Side-chain changes in a nanobody designed against a DUF5348 protein

Target, a DUF5348 domain-containing protein from Paenibacillaceae (possibly one domain of it): MIGQWNKMTYDRDAACWVVQLVGGVYGLHCGEFMEIRVGDRGIPCRLELDRDWYVVMREACFYLRKKDYYQVKI

Starting nanobody: QVQLQESGGGLVQPGGSLTLSCAASGYTDGINGMGWFRQAPGKENEGVAAIFIDHGYETYADSVKGRFTISRDNAKDTVYLRMNSLKPEDTAIYYCASLRGDRSTRSYYRYWGQGTQVTVSS

Backbone model:
Amino acid sequence: MIGQWNKMTYDRDAACWVVQLVGGVYGLHCGEFMEIRVGDRGIPCRLELDRDWYVVMREACFYLRKKDYYQVKI
Amino acid sequence: QVQLQESGGGLVQPGGSLTLSCAASGYTDGINGMGWFRQAPGKENEGVAAIFIDHGYETYADSVKGRFTISRDNAKDTVYLRMNSLKPEDTAIYYCASLRGDRSTRSYYRYWGQGTQVTVSS
């Protein structure tokens, strides 16, 4: 299952988060739904932008750090 | 390959209601969820609502919370977007999208429908 995770990084030129896929790079939209990896689990979430980027999940939300990368399923 | 077919769009007055449906067909084994995006004239595409099969999680854009409801048929290949209290700002082309694609080709895809127009106008 680890091979299904894709790296998500912030692209400053495009001003959006992008996911590295086998066939190329996918730019994420505001409101994108995805799973984000925490430990060995994928947590369903929604990507949002309100001054800064954050993810919203069932019981929590957190801001994304542009210098970090994340693992996601889209 | 997965095919997504939207229906239910149309013209409605402010305060009205519409229900969109999205039927998935083809090789659907890799789909873990489905959702709706919309694109209004002059605006970027935005996610509206999604439902995750494995987790039961539903998520909504803040602009539609309390007005829109996503649901899934118990047979699992169709999702619905019930839109109540529609406003002119909801006017857009609505697209169905899958979460995850077919991995048998060593490719990962999000599949998209062709879109259905919703127009809210007096």
């Amino acid at each position: 299952m680890i091979g299904q995770w894709n790296k998500m990084t912030y692209d400053r030129d495009a001003a959006c988060w992008v996911v590295q896929l086998v066939g190329g790079v996918y730019g994420l939209h505001c409101g994108e739904f995805m799973e984000i990896r925490v430990g060995d689990r994928g947590i369903p979430c929604r990507l949002e932008l309100d001054r800064d980027w954050y993810v919203v999940m069932r019981e929590a939300c957190f801001y994304l750090r542009k210098k970090d990368y994340y693992q996601v399923k889209i | 390959q997965v095919q997504l077919q939207e229906s239910g769009g149309g013209l409605v007055q402010p305060g009205g209601s519409l229900t969109l449906s999205c039927a998935a067909s083809g090789y659907t084994d890799g789909i873990n969820g489905m959702g709706w995006f919309r694109q209004a004239p002059g605006k970027e595409n935005e996610g509206v609502a999604a439902i995750f099969i494995d987790h039961g999680y539903e998520t909504y854009a803040d602009s539609v919370k309390g007005r829109f409801t996503i649901s899934r048929d118990n047979a699992k290949d169709t999702v619905y977007l019930r839109m109540n209290s529609l406003k002119p700002e909801d006017t857009a082309i609505y697209y169905c999208a899958s979460l995850r694609g077919d991995r048998s080709t060593r490719s990962y895809y999000r599949y998209w429908g062709q879109g259905t127009q919703v127009t809210v106008s007096s």

The site centers on the target's strand residues Cys30 to Glu35 and Pro44 to Arg46, flanked by loop residues His29, Met57, Arg58 and Ile74. The nanobody meets it with CDR2, CDR3 and part of the framework. All structures and binding effects here are computed, and none is measured. Numbering is sequential along each chain, with no antibody scheme applied, and edits always refer to the binder.

1. F52E+Y57F+R106P+R110K. In CDR2, Phe52 packs on the target's Phe33, Met34 and Pro44, while Tyr57 lies against its Pro44, Met57 and Arg58 and hydrogen-bonds to its Val56 backbone. In CDR3, Arg106 grazes target Val22, and Arg110 contacts target Phe33 and Ile74 and forms a salt bridge with Glu32. The variant is expected to be a much weaker binder than the start. It has no reliable pose, possibly because Glu52 brings a charge onto a nonpolar patch.

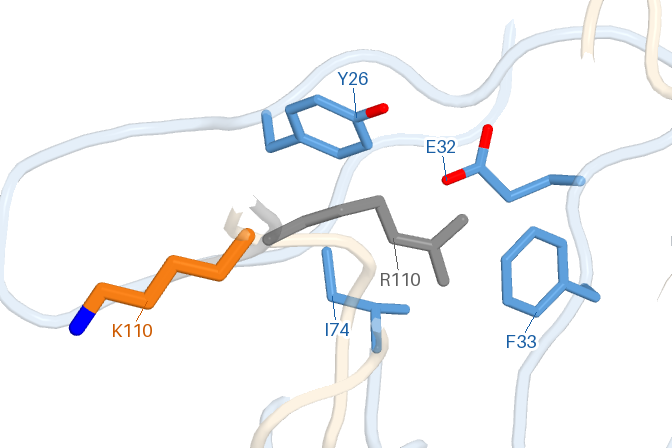
R110K overlaid on the earlier pose near target Glu32, Phe33 and Ile74, with the old side chain gray, the new one orange and target residues blue. Here and below, any dashes link polar atoms that lie close in one sampled model; only those that persist from model to model count as bonds in the text.

2. N32G+F52I+G56S+Y108P. Apart from Phe52, these residues make only glancing contacts: Asn32 with target Glu35, Gly56 with Arg58, and Tyr108 with Asn6, Leu21, Lys73 and Ile74. The result is a large predicted loss, and the binder cannot be placed with confidence. Isoleucine lacks the flat face of Phe52, and proline may distort CDR3.

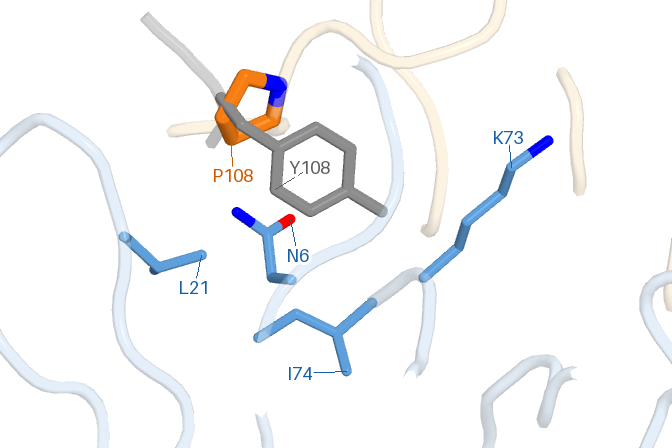
Y108P overlaid on the earlier pose near target Asn6, Leu21, Lys73 and Ile74.

3. G35I+F52L+R103L+R110V. Gly35 of CDR1 brushes target Phe33 and Arg103 of CDR3 brushes target Gln4, while Phe52 and Arg110 hold the contacts already described. By the score, this variant is far inferior to the start. No dependable pose emerges. Although every new side chain is hydrophobic, Val110 cannot form the salt bridge and Ile35 may be too bulky for its place.

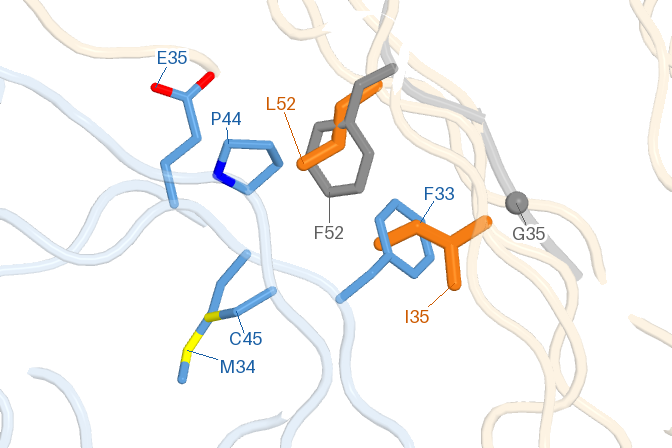
F52L and G35I overlaid on the earlier pose near target Phe33, Met34 and Pro44.

4. G33A+Y57F+R106G+Y109L. The binder's Gly33 and Tyr109 have no steady contact, Arg106 grazes target Val22, and Tyr57 donates its hydrogen bond to target Val56. These edits are expected to enhance affinity greatly, and all are carried into the best design so far. Ala33 now packs on target Phe33. Phe57 gives up the hydrogen bond but adds target Cys45 to its packing, Gly106 skims target Gln4 and Lys73, and Leu109 makes no steady contact. In this design the unedited Tyr108 also hydrogen-bonds to target Glu35, and Ala97 meets target Phe33. A closer nonpolar fit and a more flexible CDR3 may both contribute, though Y57F did not rescue variant 1.

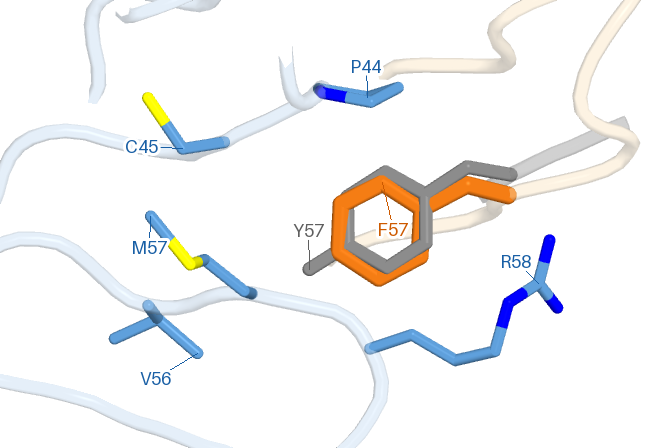
Y57F beside target Pro44, Cys45, Val56, Met57 and Arg58.

5. F57W+L99A+G106N+R110L. Phe57 covers the target patch around Pro44, and Gly106 lies at the edge of the site. Leu99 of CDR3 packs on target Phe33 and Ile74, and Arg110 pairs with target Glu32. By the model, the variant is much less likely to bind than the best design so far, and its placement is uncertain. Shortening Leu99 probably leaves a gap, and Leu110 has no charge to offer the glutamate.

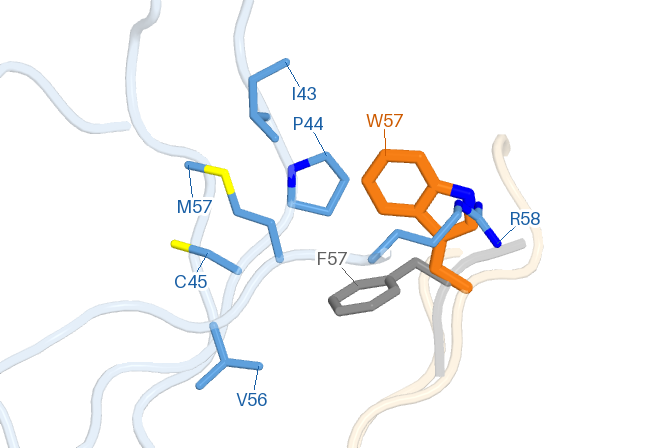
F57W overlaid on the earlier pose near target Pro44, Met57 and Arg58.

6. A33F+F57Y+G101Y+G106R. Ala33 rests on target Phe33, Phe57 packs around target Pro44, Gly101 has no steady partner, and Gly106 skims target Gln4 and Lys73. A large loss is predicted. The new ring at binder position 33 still meets target Phe33, Tyr57 hydrogen-bonds to the target's Arg58 backbone, and Tyr101 and Arg106 touch only lightly. Contacts with target Glu35 appear, but the framework's Asn45 loses target His29, and Gly47 and Thr59 lose target Arg46. The added bulk may shift the binder on the site.

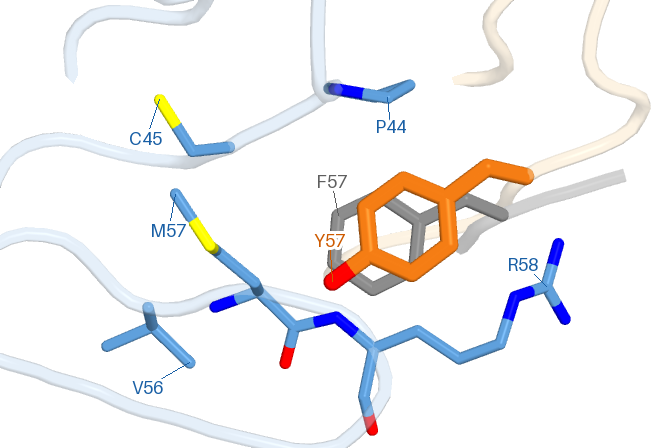
F57Y beside target Pro44, Cys45, Met57 and Arg58.

7. G35S+A50F+A97F+Y108F. Gly35, Ala50 and Ala97 all sit by target Phe33, while Tyr108 hydrogen-bonds to target Glu35 and packs on Lys73 and Ile74. The combination is expected to reduce affinity sharply, and the model settles on no pose. Two new rings probably crowd the space that the target's phenylalanine occupies, and Phe108 lacks the hydroxyl for Glu35.

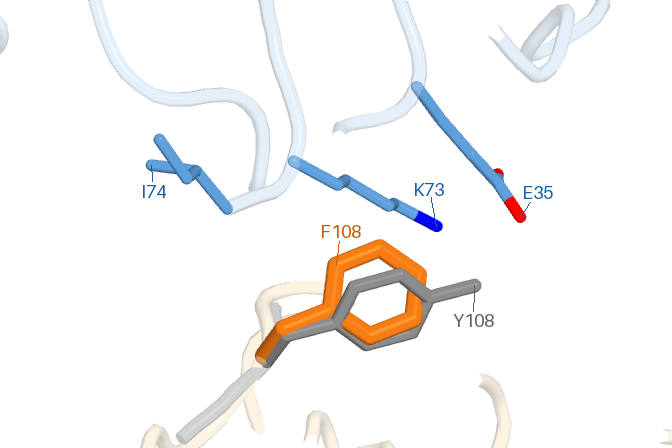
Y108F overlaid on the earlier pose near target Glu35, Lys73 and Ile74.

8. M34W+F52M+H55I+L99F. The binder's Met34 brushes target Phe33, on which Phe52 and Leu99 both pack. His55 lies on target Pro44 and has a backbone hydrogen bond to Arg58. This variant is far inferior by the score and yields no trustworthy complex. Position 34 usually points into a nanobody's core, where tryptophan may not fit, and Met52 removes a ring from the interface.

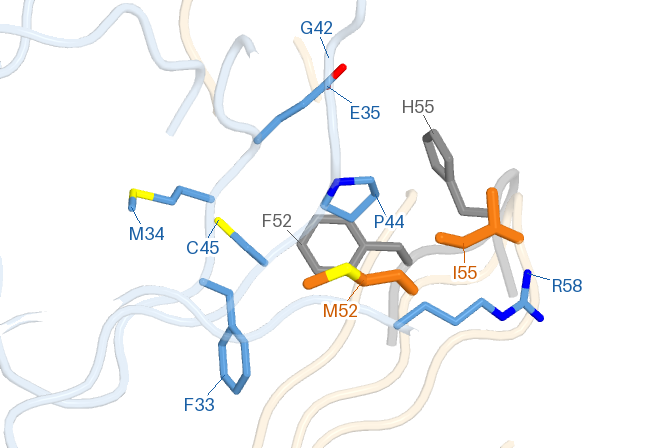
F52M and H55I beside target Phe33, Met34, Pro44 and Arg58.

9. F52Y+G56L. Phe52 spans target Phe33, Met34 and Pro44, and Gly56 just reaches target Arg58. A much weaker binder is expected. Tyr52 keeps the packing and adds hydrogen bonds to the backbone of target Met34 and Cys45, while Leu56 touches Arg58 as lightly as before. The contacts do not explain the loss. Burying a hydroxyl may be costly, or the CDR2 turn may need glycine.

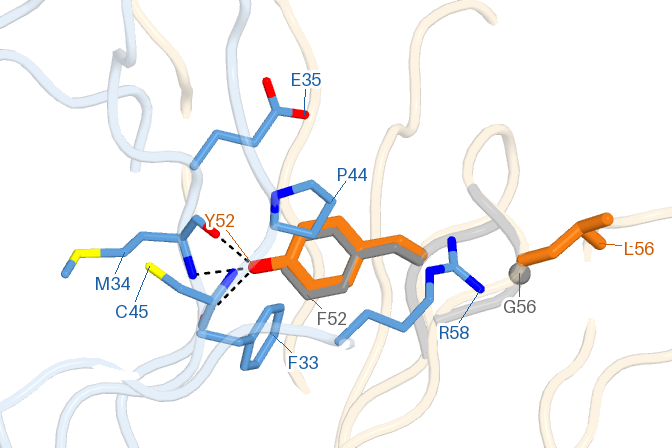
F52Y and G56L beside target Phe33, Met34, Cys45 and Arg58.

10. N32V+F52W. Asn32 of CDR1 grazes target Glu35, and Phe52 covers the same three nonpolar residues. The pair gives a predicted gain and is kept in the best design so far. Trp52 retains the packing and extends to target Glu35, with which it forms a hydrogen bond. Val32 makes no steady contact. The larger ring and its NH donor plausibly suit a nonpolar patch bordered by an acid, but the valine may contribute indirectly.

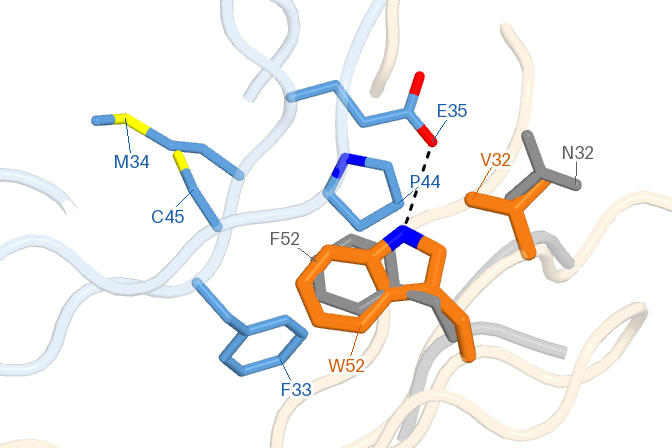
F52W and N32V beside target Phe33, Met34, Glu35 and Pro44.

11. A33V+A50H+L99W+R110K. Ala33, Ala50 and Leu99 surround target Phe33, and Arg110 forms its salt bridge with target Glu32. The model rates the variant much less likely to bind and finds no convincing pose. Enlarging three neighbors of one target ring probably overfills the space around it.

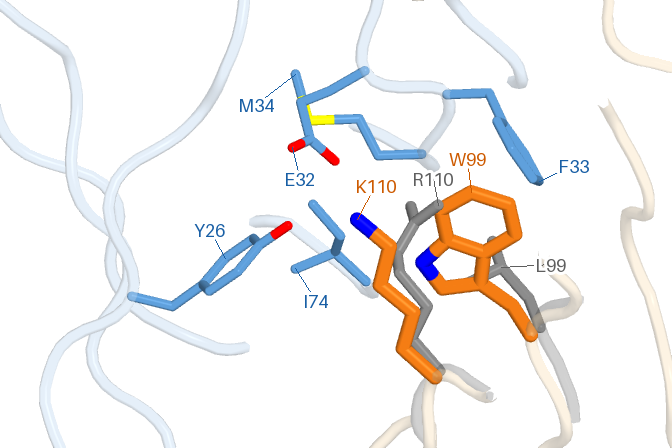
L99W and R110K overlaid on the earlier pose near target Glu32, Phe33 and Ile74.

12. A33Y+W52V+F57A+T59D. Ala33 and Trp52 contact target Phe33, Trp52 and Phe57 share target Pro44, and Thr59 packs on target Arg46. The edits are expected to reduce affinity severely, leaving the pose undefined. Asp59 could in principle pair with the arginine, but removing both CDR2 rings likely strips away much of the packing.

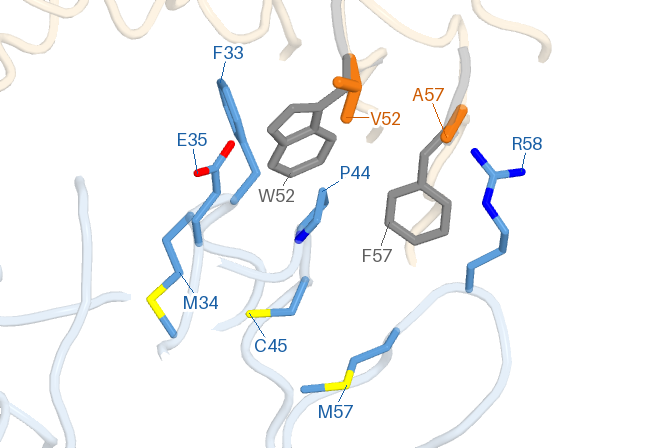
W52V and F57A overlaid on the earlier pose near target Phe33, Pro44 and Met57.

13. G56N+F57M+G106V+Y108D. Gly56 and Phe57 lie by target Arg58. In the best design so far, Gly106 makes a backbone hydrogen bond with target Gln4, and Tyr108 bonds to target Glu35. The predicted loss is large, with no credible placement. Asp108 would put a negative charge near that glutamate, and valine may restrict the CDR3 backbone.

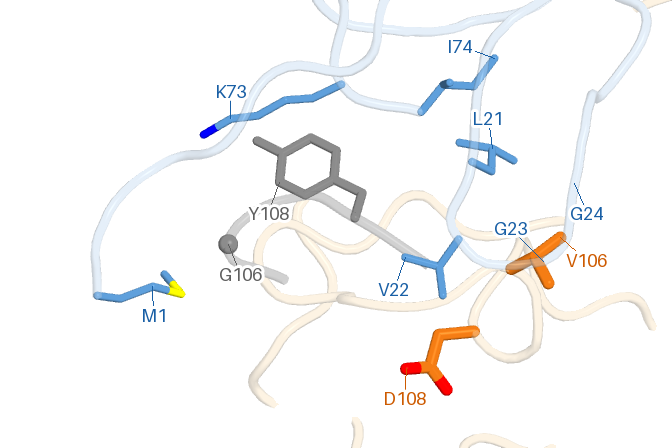
G106V and Y108D overlaid on the earlier pose near target Val22, Lys73 and Ile74.

14. M34I+G56P+S107A+Y108R. The binder's Met34 and Gly56 touch the target lightly, Ser107 hydrogen-bonds to target Asn6, and Tyr108 engages target Glu35, Lys73 and Ile74. The variant is expected to be a far weaker binder. Ile34 and Pro56 remain marginal, and neither Ala107 nor Arg108 holds a steady contact. Gly106 loses target Gln4 and Ala97 loses target Phe33, although Phe57, Leu99 and Arg103 gain some packing. This stretch of CDR3 appears to lose its hold on the target.

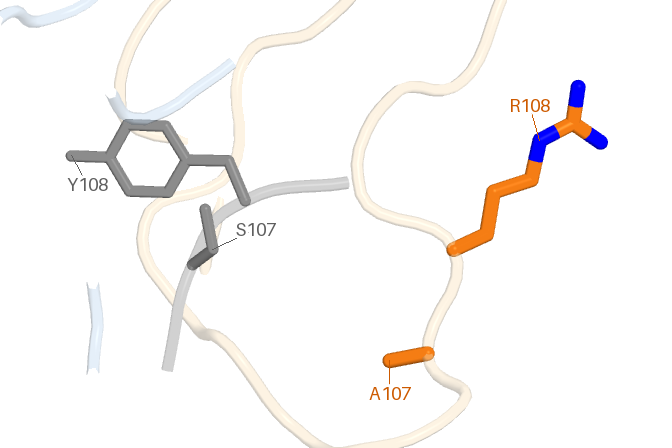
Y108R and S107A with the old binder overlaid on the new pose, and no target residue close enough to draw.

15. W52F+H55Q+G101S+L109Y. Trp52 covers its nonpolar patch and bonds to target Glu35, His55 contacts target Pro44 and Arg58, and Gly101 and Leu109 have no steady partners. The variant is superior by the score and becomes the best design so far. Phe52 keeps the nonpolar packing without Glu35, Gln55 reproduces the histidine's contacts, and Ser101 and Tyr109 make no lasting contact. The framework's Phe37 and Trp112 gain packing on target His29, while Gly106 and Ser107 lose their hydrogen bonds. These shifts do not clearly explain the gain, but they suggest that the tryptophan's bond to Glu35 is dispensable.

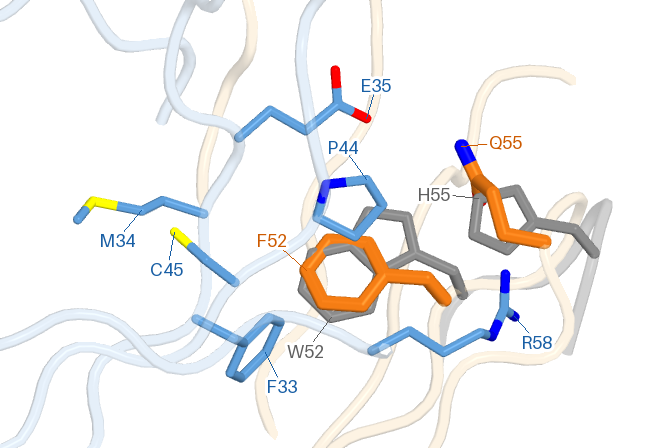
W52F and H55Q beside target Phe33, Glu35, Pro44 and Arg58.

16. F52N+Q55I+G106R+Y108V. Phe52 and Gln55 pack on target Pro44, Gly106 skims target Gln4 and Lys73, and Tyr108 bonds to target Glu35. By the model, binding is much less likely, and no pose is well supported. The probable cause is the loss of two aromatic side chains, one from each of the main contact loops.

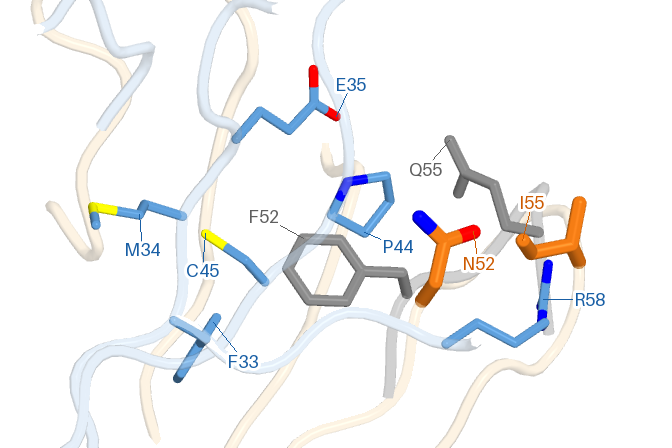
F52N and Q55I overlaid on the earlier pose near target Phe33, Pro44 and Arg58.

The best design overall is variant 15, which has a confidently modelled interface and is expected to be a much stronger binder than the start. It carries N32V+G33A+H55Q+Y57F+G101S+R106G, with positions 52 and 109 back at their original residues.

Final nanobody: QVQLQESGGGLVQPGGSLTLSCAASGYTDGIVAMGWFRQAPGKENEGVAAIFIDQGFETYADSVKGRFTISRDNAKDTVYLRMNSLKPEDTAIYYCASLRSDRSTGSYYRYWGQGTQVTVSS

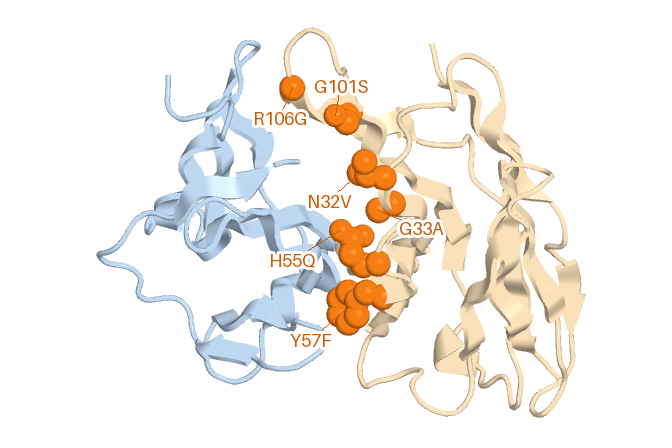
The final complex, with the target pale blue, the binder pale orange and side chains that differ from the start as orange spheres.

The predictions favor a binder that encloses target Phe33 without crowding it, using small alanines at positions 33, 50 and 97 alongside Phe37, Phe52 and Leu99. In CDR2 they favor phenylalanine or tryptophan at 52 and phenylalanine at 57, covering target Met34, Pro44 and Met57, with glycine at 56. In CDR3 they favor glycine at 106, Tyr108 for its hydrogen bond to target Glu35 and packing on Lys73 and Ile74, and Arg110, which finally rests on target Tyr26 and Ile74. The framework adds a backbone bond from Gly47 to target Cys30 and packing around His29.

Because edits always come in groups, each preference is an inference. The changes to avoid, as computed, are bulkier residues around target Phe33, nonaromatic residues at 52 or 57, and replacement of Gly56, Tyr108 or Arg110. Extra hydrogen bonds alone do not ensure a predicted gain.